# Tuning a minibinder against a Panicum TPR domain protein

The starting design is a minibinder of 63 residues that rests two helices against an At2g35280-like TPR domain-containing protein from Panicum. All structures and outcomes here come from computational prediction of the interface, not from measurement.

Target sequence: MEARRRHRSSLAELPIDLAIKIAGRLAATSERPMDDLRALRATCRRMLRVCGEPEVGQRVALGWFADDMSWDDPVGYATLVGRLTKVGNSEACFLTGMEVAFRKGTPLASVCTVELQRAAEFGHNLAAYVAAILLYRANDDAVSDDAARRYMRQVECEEEAVAVSAASRGDG

Starting binder: MFKTELEMFKKLVEIIRKELPDKSEEEIYELLAEAWWLMKKSPPKDEEALEKAVAAFIKKVSQ

Predicted starting complex, target first:
């Protein structure tokens, strides 16, 4: 079937669309996605272009367990989050929304931000949880309550899916 | 070790409510926001680390 065999394949030799998907998967699954992507970018000009595609940035894992440019470089971190928010990275949208929603000096900044809802709509479950809380508390009307219930159902569905998967492994 | 950020955040909420049962819901949400930002800078990896971080946080804000 496979007409070409490679003992030591390089991502740089793959069709560009496949290389982008693989770089995106690396971005999504790595514990240190920016370090790994930086290393990949350094291999050749083609991989530099691949890692620059918006699809790759959209999949960068910025969760609690990723080793990002942390508080030691807060300007660099903020710049990264801003760029990733622009390409639609759901984690970055969440971080941007949290910054706006909980800005100091406005303890009643209870208005759910557009960025939090955007992150929730992209499937970010913590963003959905926070958005539900803010919508319920900030807006005491039926429309906002309905939106909050929809986001909370999203959270519940995810938790049920995780629980079912864990039970299956435990039984097996 | 926490599987998701949501799992960790919900545990954070649980611990803060348990340790500060006399606080209003509004006060709890403001404390949650502050705790979240602090822990974002140094994320606890498991429940033990989270409990230690929350205990330190509560002691700090009680001063």
């Amino acid at each position: 079937m496979e007409a070409r065999r490679r003992h030591r394949s390089s991502l740089a030799e793959l069709p560009i669309d496949l290389a982008i998907k693989i770089a995106g998967r690396l971005a999504a699954t790595s514990e240190r996605p920016m370090d790994d992507l930086r290393a990949l970018r350094a291999t050749c000009r083609r991989m530099l272009r691949v890692c620059g595609e918006p699809e790759v940035g959209q999949r960068v894992a910025l969760g609690w367990f990723a080793d990002d440019m942390s508080w030691d470089d807060p300007v660099g971190y903020a710049t990264l989050v801003g760029r990733l928010t622009k390409v639609g990275n759901s984690e970055a949208c969440f971080l941007t929304g949290m910054e706006v929603a909980f800005r100091k000096g406005t303890p009643l900044a209870s208005v759910c931000t557009v960025e939090l809802q955007r992150a929730a709509e992209f499937g970010h479950n913590l963003a959905a949880y926070v958005a539900a809380i803010l919508l319920y508390r900030a807006n005491d009307d039926a429309v906002s309550d309905d939106a909050a219930r929809r986001y909370m159902r999203q959270v519940e569905c995810e938790e049920e899916a995780v629980a079912v998967s864990a039970a299956s492994r435990g039984d097996g | 070790m926490f599987k998701t950020e949501l799992e960790m955040f919900k545990k954070l909420v649980e611990i803060i409510r348990k340790e500060l049962p006399d606080k209003s819901e509004e006060e709890i949400y403001e404390l949650l926001a502050e705790a979240w930002w602090l822990m974002k800078k140094s994320p606890p990896k498991d429940e033990e680390a989270l409990e230690k971080a929350v205990a330190a946080f509560i002691k700090k804000v009680s001063q």

Binder helix 1 lies against the target's Trp64, Leu126 and Tyr129. Helix 2 runs from the target's Arg137 past Phe102 and Met98 to Trp71, and the following loop touches Trp64. Below, residues numbered 44 or lower are the binder's, and those from 63 upward are the target's.

## Side chains on the two helices

Q: Ala33, on helix 2, sits against the target's Phe102. Does A33I make this a better binder in the prediction?

A: No, it is about the same. Ile33 keeps Phe102 and reaches Met98, while elsewhere a salt bridge forms and a hydrogen bond disappears. There seems to be room for a larger side chain but little reward, so the starting design remains the running best.

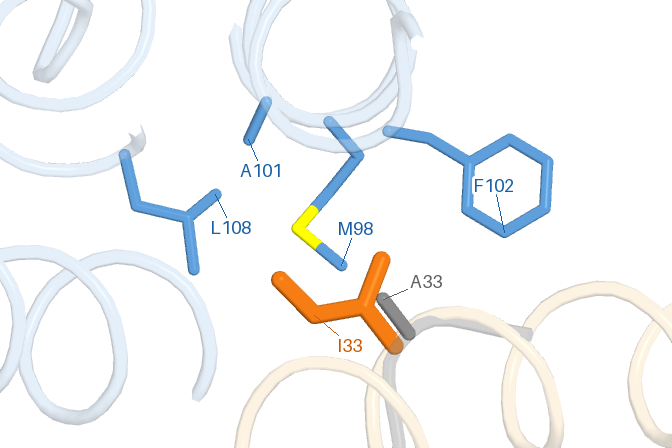
A33I near the target's Met98 and Phe102, with the old side chain gray, the new one orange and target residues blue. The close-ups each come from a single predicted structure, whose polar contacts are dashed; the discussion ignores those that don't recur across predictions.

Q: Leu6, on helix 1, contacts the target's Asn125, Leu126 and Tyr129, while Glu30, on helix 2, grazes Pro107. Could you say whether L6R+E30D is expected to attach better?

A: No, it is expected to attach less well. The binder adopts a different pose, with Arg6 forming a salt bridge to Glu91 and Asp30 one to Arg137. New charge pairs apparently need not compensate for leaving the original arrangement, though either replacement could be responsible.

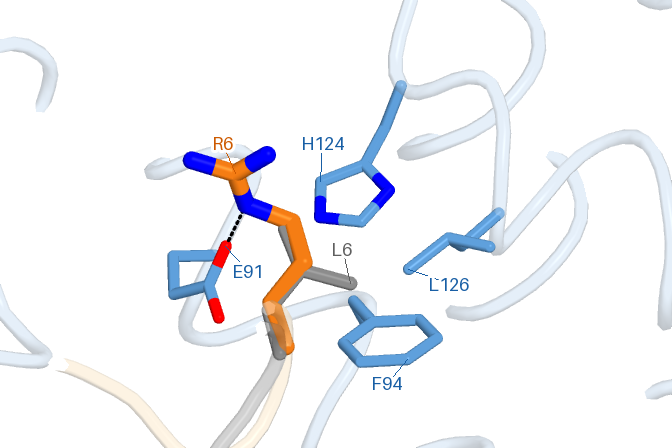
L6R with the target's Glu91, Phe94, His124 and Leu126, the old binder overlaid on the mutant's pose.

## Aromatic side chains and the binder's loop

Q: Phe9, on helix 1, rests on the target's Leu126 and Tyr129. Compared with the running best, does F9L have improved predicted binding?

A: No, it declines sharply, and the mutant cannot be placed reliably on the target. Leucine is hydrophobic too, but smaller and branched, so this site probably needs the broad face of a ring.

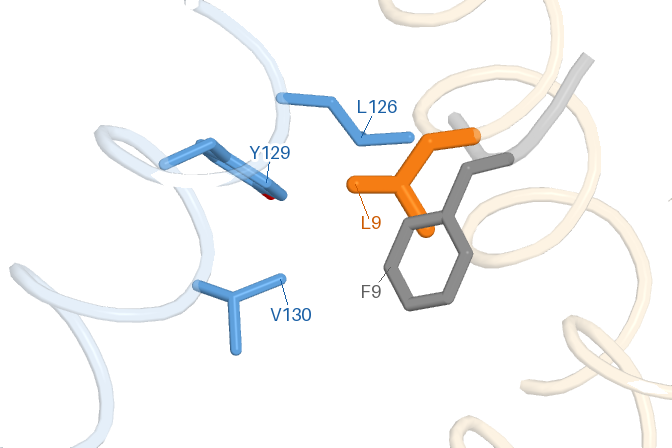
F9L beside the target's Leu126, Tyr129 and Val130.

Q: On helix 2, Tyr29 contacts the target's Ile133 and Arg137, and Trp37 covers Met98 and Glu99. Assume Y29E+W37Y is introduced. Is binding predicted to drop?

A: Yes, it is predicted to drop, and no dependable pose emerges. Putting a charge beside Ile133 may be costly, as may shrinking the ring over Met98, but this pair cannot separate the two.

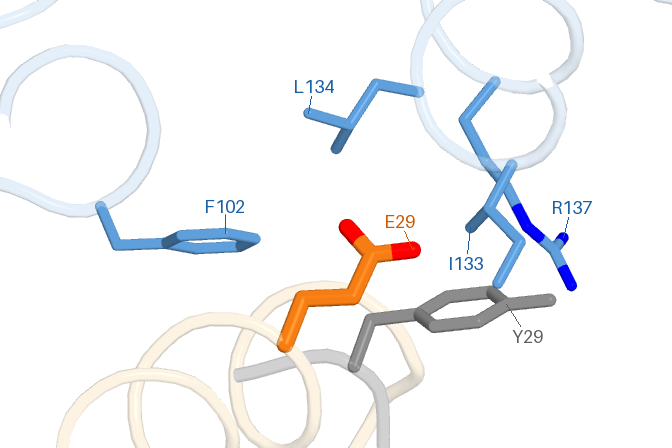
Y29E among the target's Phe102, Ile133, Leu134 and Arg137.

Q: Return to Phe9 and its target partners, Leu126 and Tyr129. Does F9H leave predicted binding intact?

A: No, it impairs it, leaving the binder's position uncertain. Histidine supplies a ring, but a smaller, polar one. Together with the leucine mutant, this suggests that both size and nonpolar character matter here.

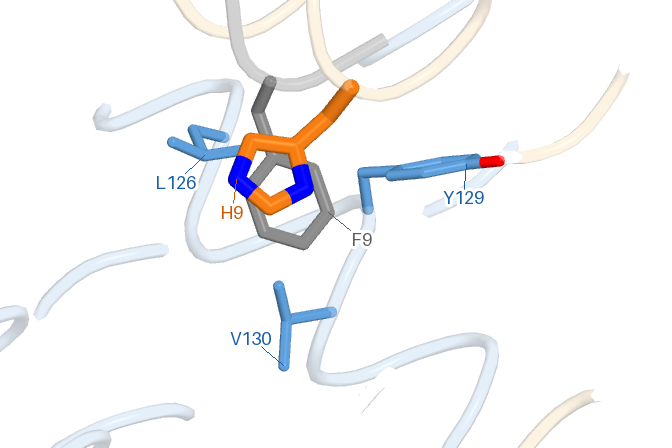
F9H next to the target's Leu126, Tyr129 and Val130.

Q: In the loop after helix 2, Pro43 leans on the target's Trp64, and Pro44 only brushes Trp64 and Phe65. Would P43Y+P44W outcompete the running best?

A: No, it is predicted to lose, and its placement is unreliable. Proline restricts the backbone, so exchanging two for bulky aromatics might loosen the loop or crowd the target.

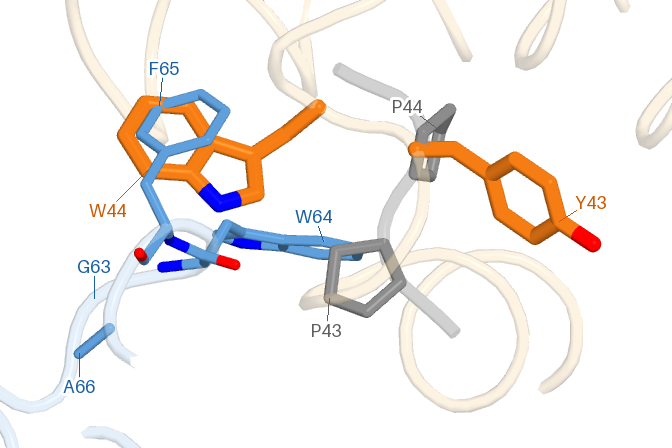
P43Y+P44W overlaid on the earlier design's pose, near the target's Trp64 and Phe65.

Q: Phe2, near the binder's N-terminus, hardly reaches the target's Phe65, while Phe9 lies on Leu126 and Tyr129. Does F2Y+F9Y make a better binder in the model?

A: No, a worse one, with no trustworthy pose. Each replacement adds just a hydroxyl. A polar group at position 9 being unwelcome would fit the histidine result, although F2Y may contribute.

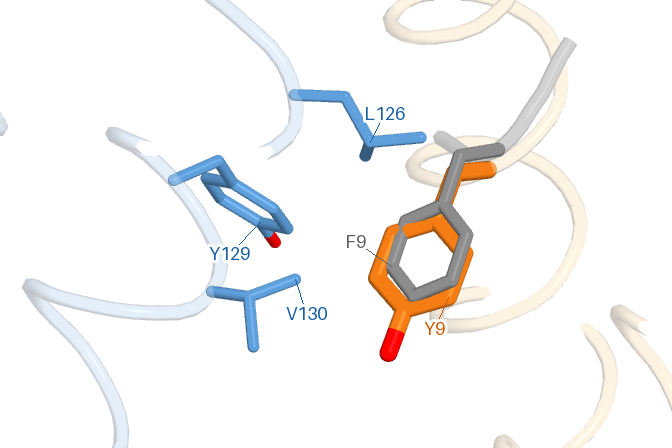
F9Y with the target's Leu126, Tyr129 and Val130.

Q: Trp37 lies over the target's Met98 and Glu99. Could you say whether the binder is predicted to attach better after W37F?

A: No, about as before. Phe37 keeps both contacts, and Lys40 now touches Trp64. A single nonpolar ring seems sufficient here, but the running best keeps its tryptophan.

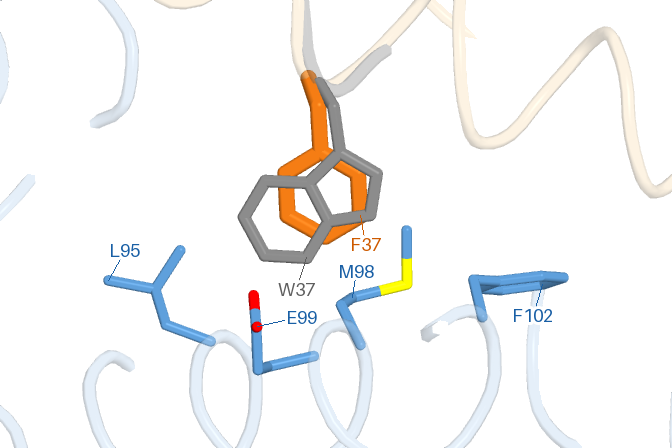
W37F alongside the target's Leu95, Met98, Glu99 and Phe102.

Q: Pro43 meets the target's Trp64 from the binder's loop. Compared with the running best, does P43M improve computed binding?

A: No, it is on a par. Met43 rests on Phe65 instead, apparently trading one aromatic neighbor for another. This proline therefore looks dispensable on its own, though the replacement is not kept.

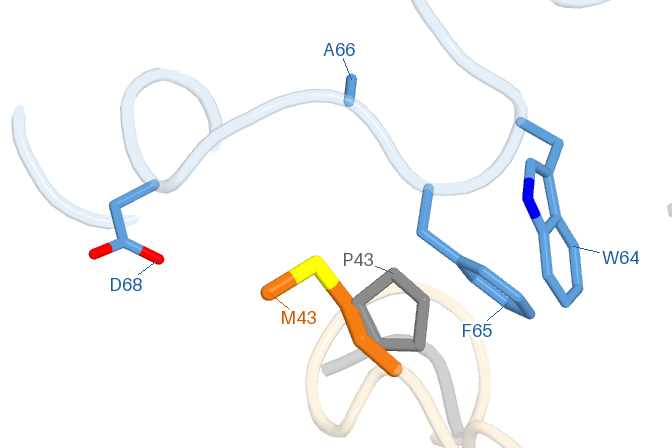
P43M near the target's Trp64, Phe65, Ala66 and Asp68.

## Helix 1 and its neighbors on helix 2

Q: Val13, on helix 1, makes only glancing contact with the target's Tyr129. Assume V13R is introduced. Is binding predicted to drop?

A: No, it is predicted to rise. Arg13 forms a hydrogen bond to Tyr129 and lies against Ile133. Its long hydrocarbon stem and polar tip probably suit a mixed surface that valine is too short to use. This mutant becomes the running best.

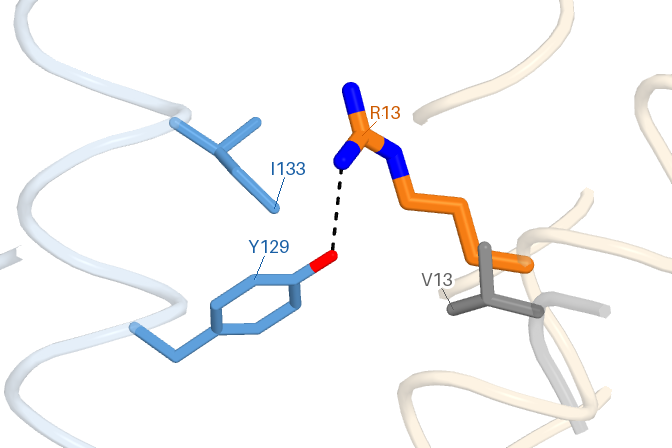
V13R beside the target's Tyr129 and Ile133.

Q: In the running best, Lys10 on helix 1 touches the target's Tyr129 and forms a salt bridge with Glu159. Lys40 on helix 2 hydrogen-bonds to the Trp64 backbone and contacts Trp71 and Leu95. Does K10T+K40L leave predicted binding intact?

A: No, it impairs it severely, and no reliable pose is found. Threonine cannot form the salt bridge, and leucine's side chain cannot donate the hydrogen bond. Either loss, or both, could explain the fall.

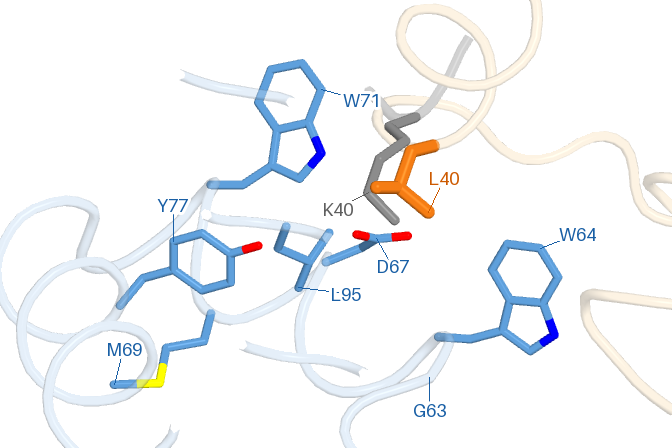
K40L among the target's Trp64, Asp67, Trp71 and Leu95.

Q: Leu6 now contacts the target's Leu126, Tyr129 and Val155, and Glu26, on helix 2, only skims Arg137. Would L6I+E26D outcompete the running best?

A: No, the prediction has it losing. Asp26 gains a salt bridge with Arg137, but Ile6 exchanges Tyr129 for Asn125, the pose shifts, and the binder's Glu5 and Met8 leave Trp64. Isoleucine branches closer to the backbone and may seat helix 1 differently, although its effect is not isolated.

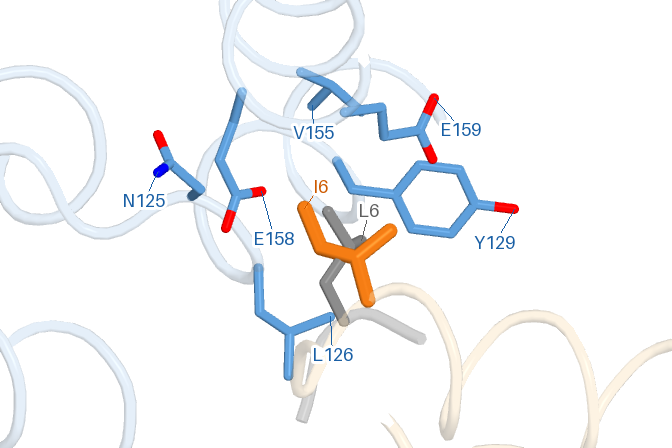
L6I with the target's Asn125, Leu126, Tyr129 and Val155.

Q: Glu5, on helix 1, lies against the target's Trp64 and Leu126. Does E5L make for a better predicted binder?

A: No, a worse one. Leu5 keeps Trp64 but swaps Leu126 for Phe65, and the binder shifts. Phe9 and Trp36 gain contact with Phe102, while Lys41 loses Trp71. These mixed changes do not clearly explain the decline.

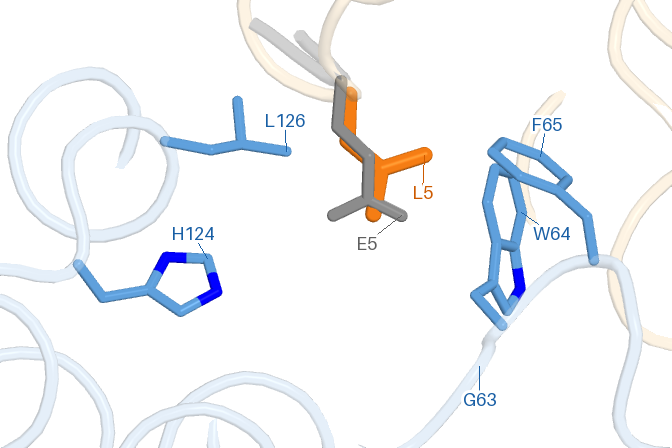
E5L near the target's Trp64, Phe65 and Leu126.

Q: Leu6 rests on the target's Leu126, Tyr129 and Val155, while Glu30 has no consistent partner. Could you say whether L6T+E30L is expected to attach better?

A: No, far less well, and the pose is unresolved. Small, polar threonine plausibly covers leucine's patch poorly. Every mutant that replaces Leu6 fares worse, but each also carries a second replacement.

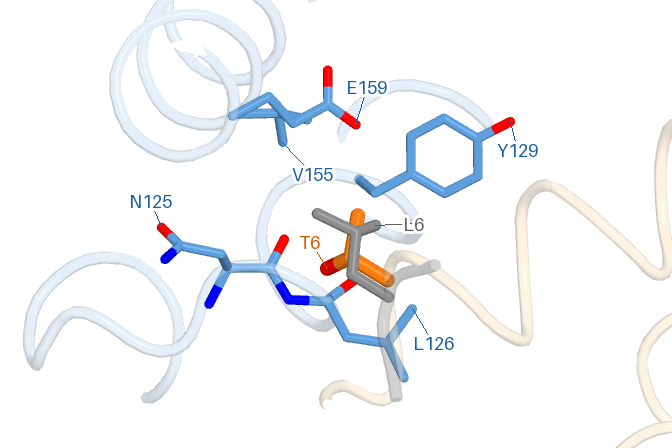
L6T overlaid on the earlier design's pose, beside the target's Leu126, Tyr129 and Val155.

## Charged positions on helix 2

Q: Glu26 just reaches the target's Arg137, and Lys40 hydrogen-bonds to the Trp64 backbone while touching Trp71 and Leu95. Compared with the running best, does E26D+K40R have improved predicted binding?

A: Yes, it improves. Asp26 contacts Leu108 and forms a salt bridge with Arg137, while Arg40 lies on Trp64 and forms another with Glu91. Charge pairs at both ends of the helix may steady it. Neither replacement earns the credit alone, and E26D also appears in a losing mutant with L6I. Both join Arg13 in the running best.

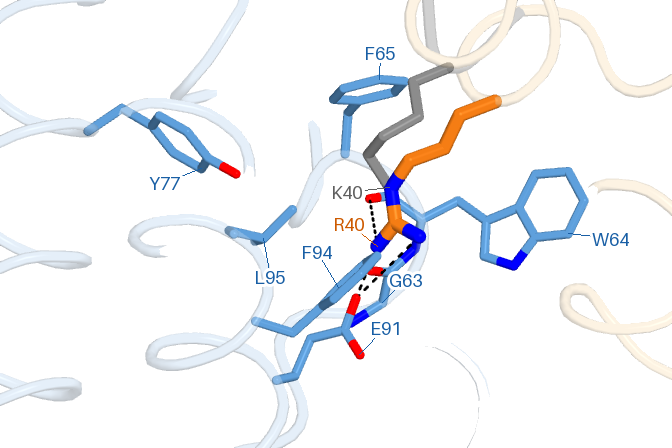
K40R with the target's Trp64, Glu91, Phe94 and Leu95.

Q: Glu30 still makes no steady contact with the target. Assume E30K is introduced. Is binding predicted to drop?

A: No, it is predicted to rise. Lys30 hydrogen-bonds to the backbone of Arg103 and Thr106 and rests on Leu108. Lysine can donate to backbone carbonyls, which glutamate cannot, and that likely suits this target loop. Elsewhere, Lys3 gains Val162 and Phe9 gains Met98, while Tyr29 loses Phe102. The replacement is kept.

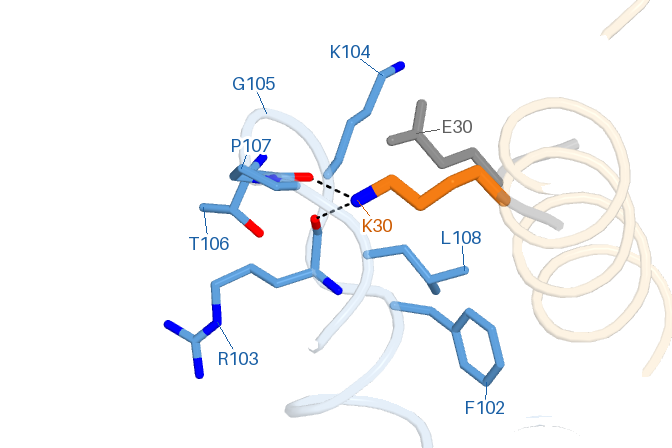
E30K beside the target's Arg103, Thr106, Pro107 and Leu108.

## The whole interface

The best design overall is V13R+E26D+E30K+K40R. Its predicted binding is far better than that of the start, and its interface is modelled with confidence.

Final binder: MFKTELEMFKKLREIIRKELPDKSEDEIYKLLAEAWWLMRKSPPKDEEALEKAVAAFIKKVSQ

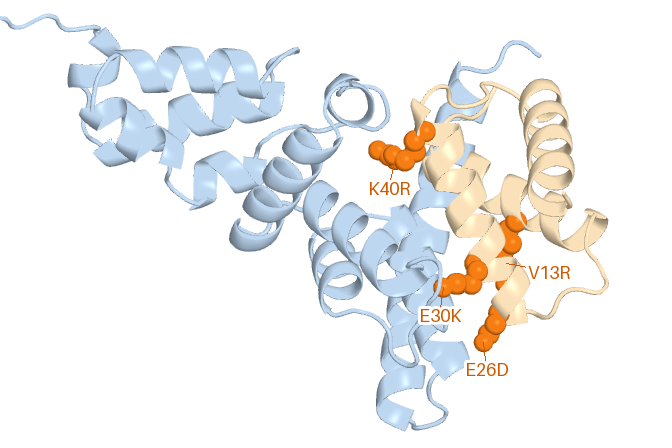
The final complex, with the target pale blue, the binder pale orange and side chains that differ from the start as orange spheres.

The predictions favor a hydrophobic core surrounded by well-placed polar contacts. On helix 1, the clearest preference is for phenylalanine at position 9, against the target's Met98, Leu126, Tyr129 and Val130. Leu6 and Glu5 are also best retained. On helix 2, Tyr29 covers Leu108 and Ile133, and the unvaried Trp36 covers Phe94 and Met98. Position 37 accepts tryptophan or phenylalanine, position 33 alanine or isoleucine, and loop position 43 proline or methionine.

Around that core, the predictions favor long hydrogen-bond donors: arginine at 13 for Tyr129 and lysine at 30 for the target's loop backbone. They also favor Asp26 and Arg40 together, facing Arg137 and Glu91, with Lys10 left opposite Glu159.

They argue against a smaller or more polar residue at position 9, replacing both loop prolines with aromatics, or removing the charges at 10 and 40 together. For this target, new contacts look most useful when they preserve the way the binder already sits.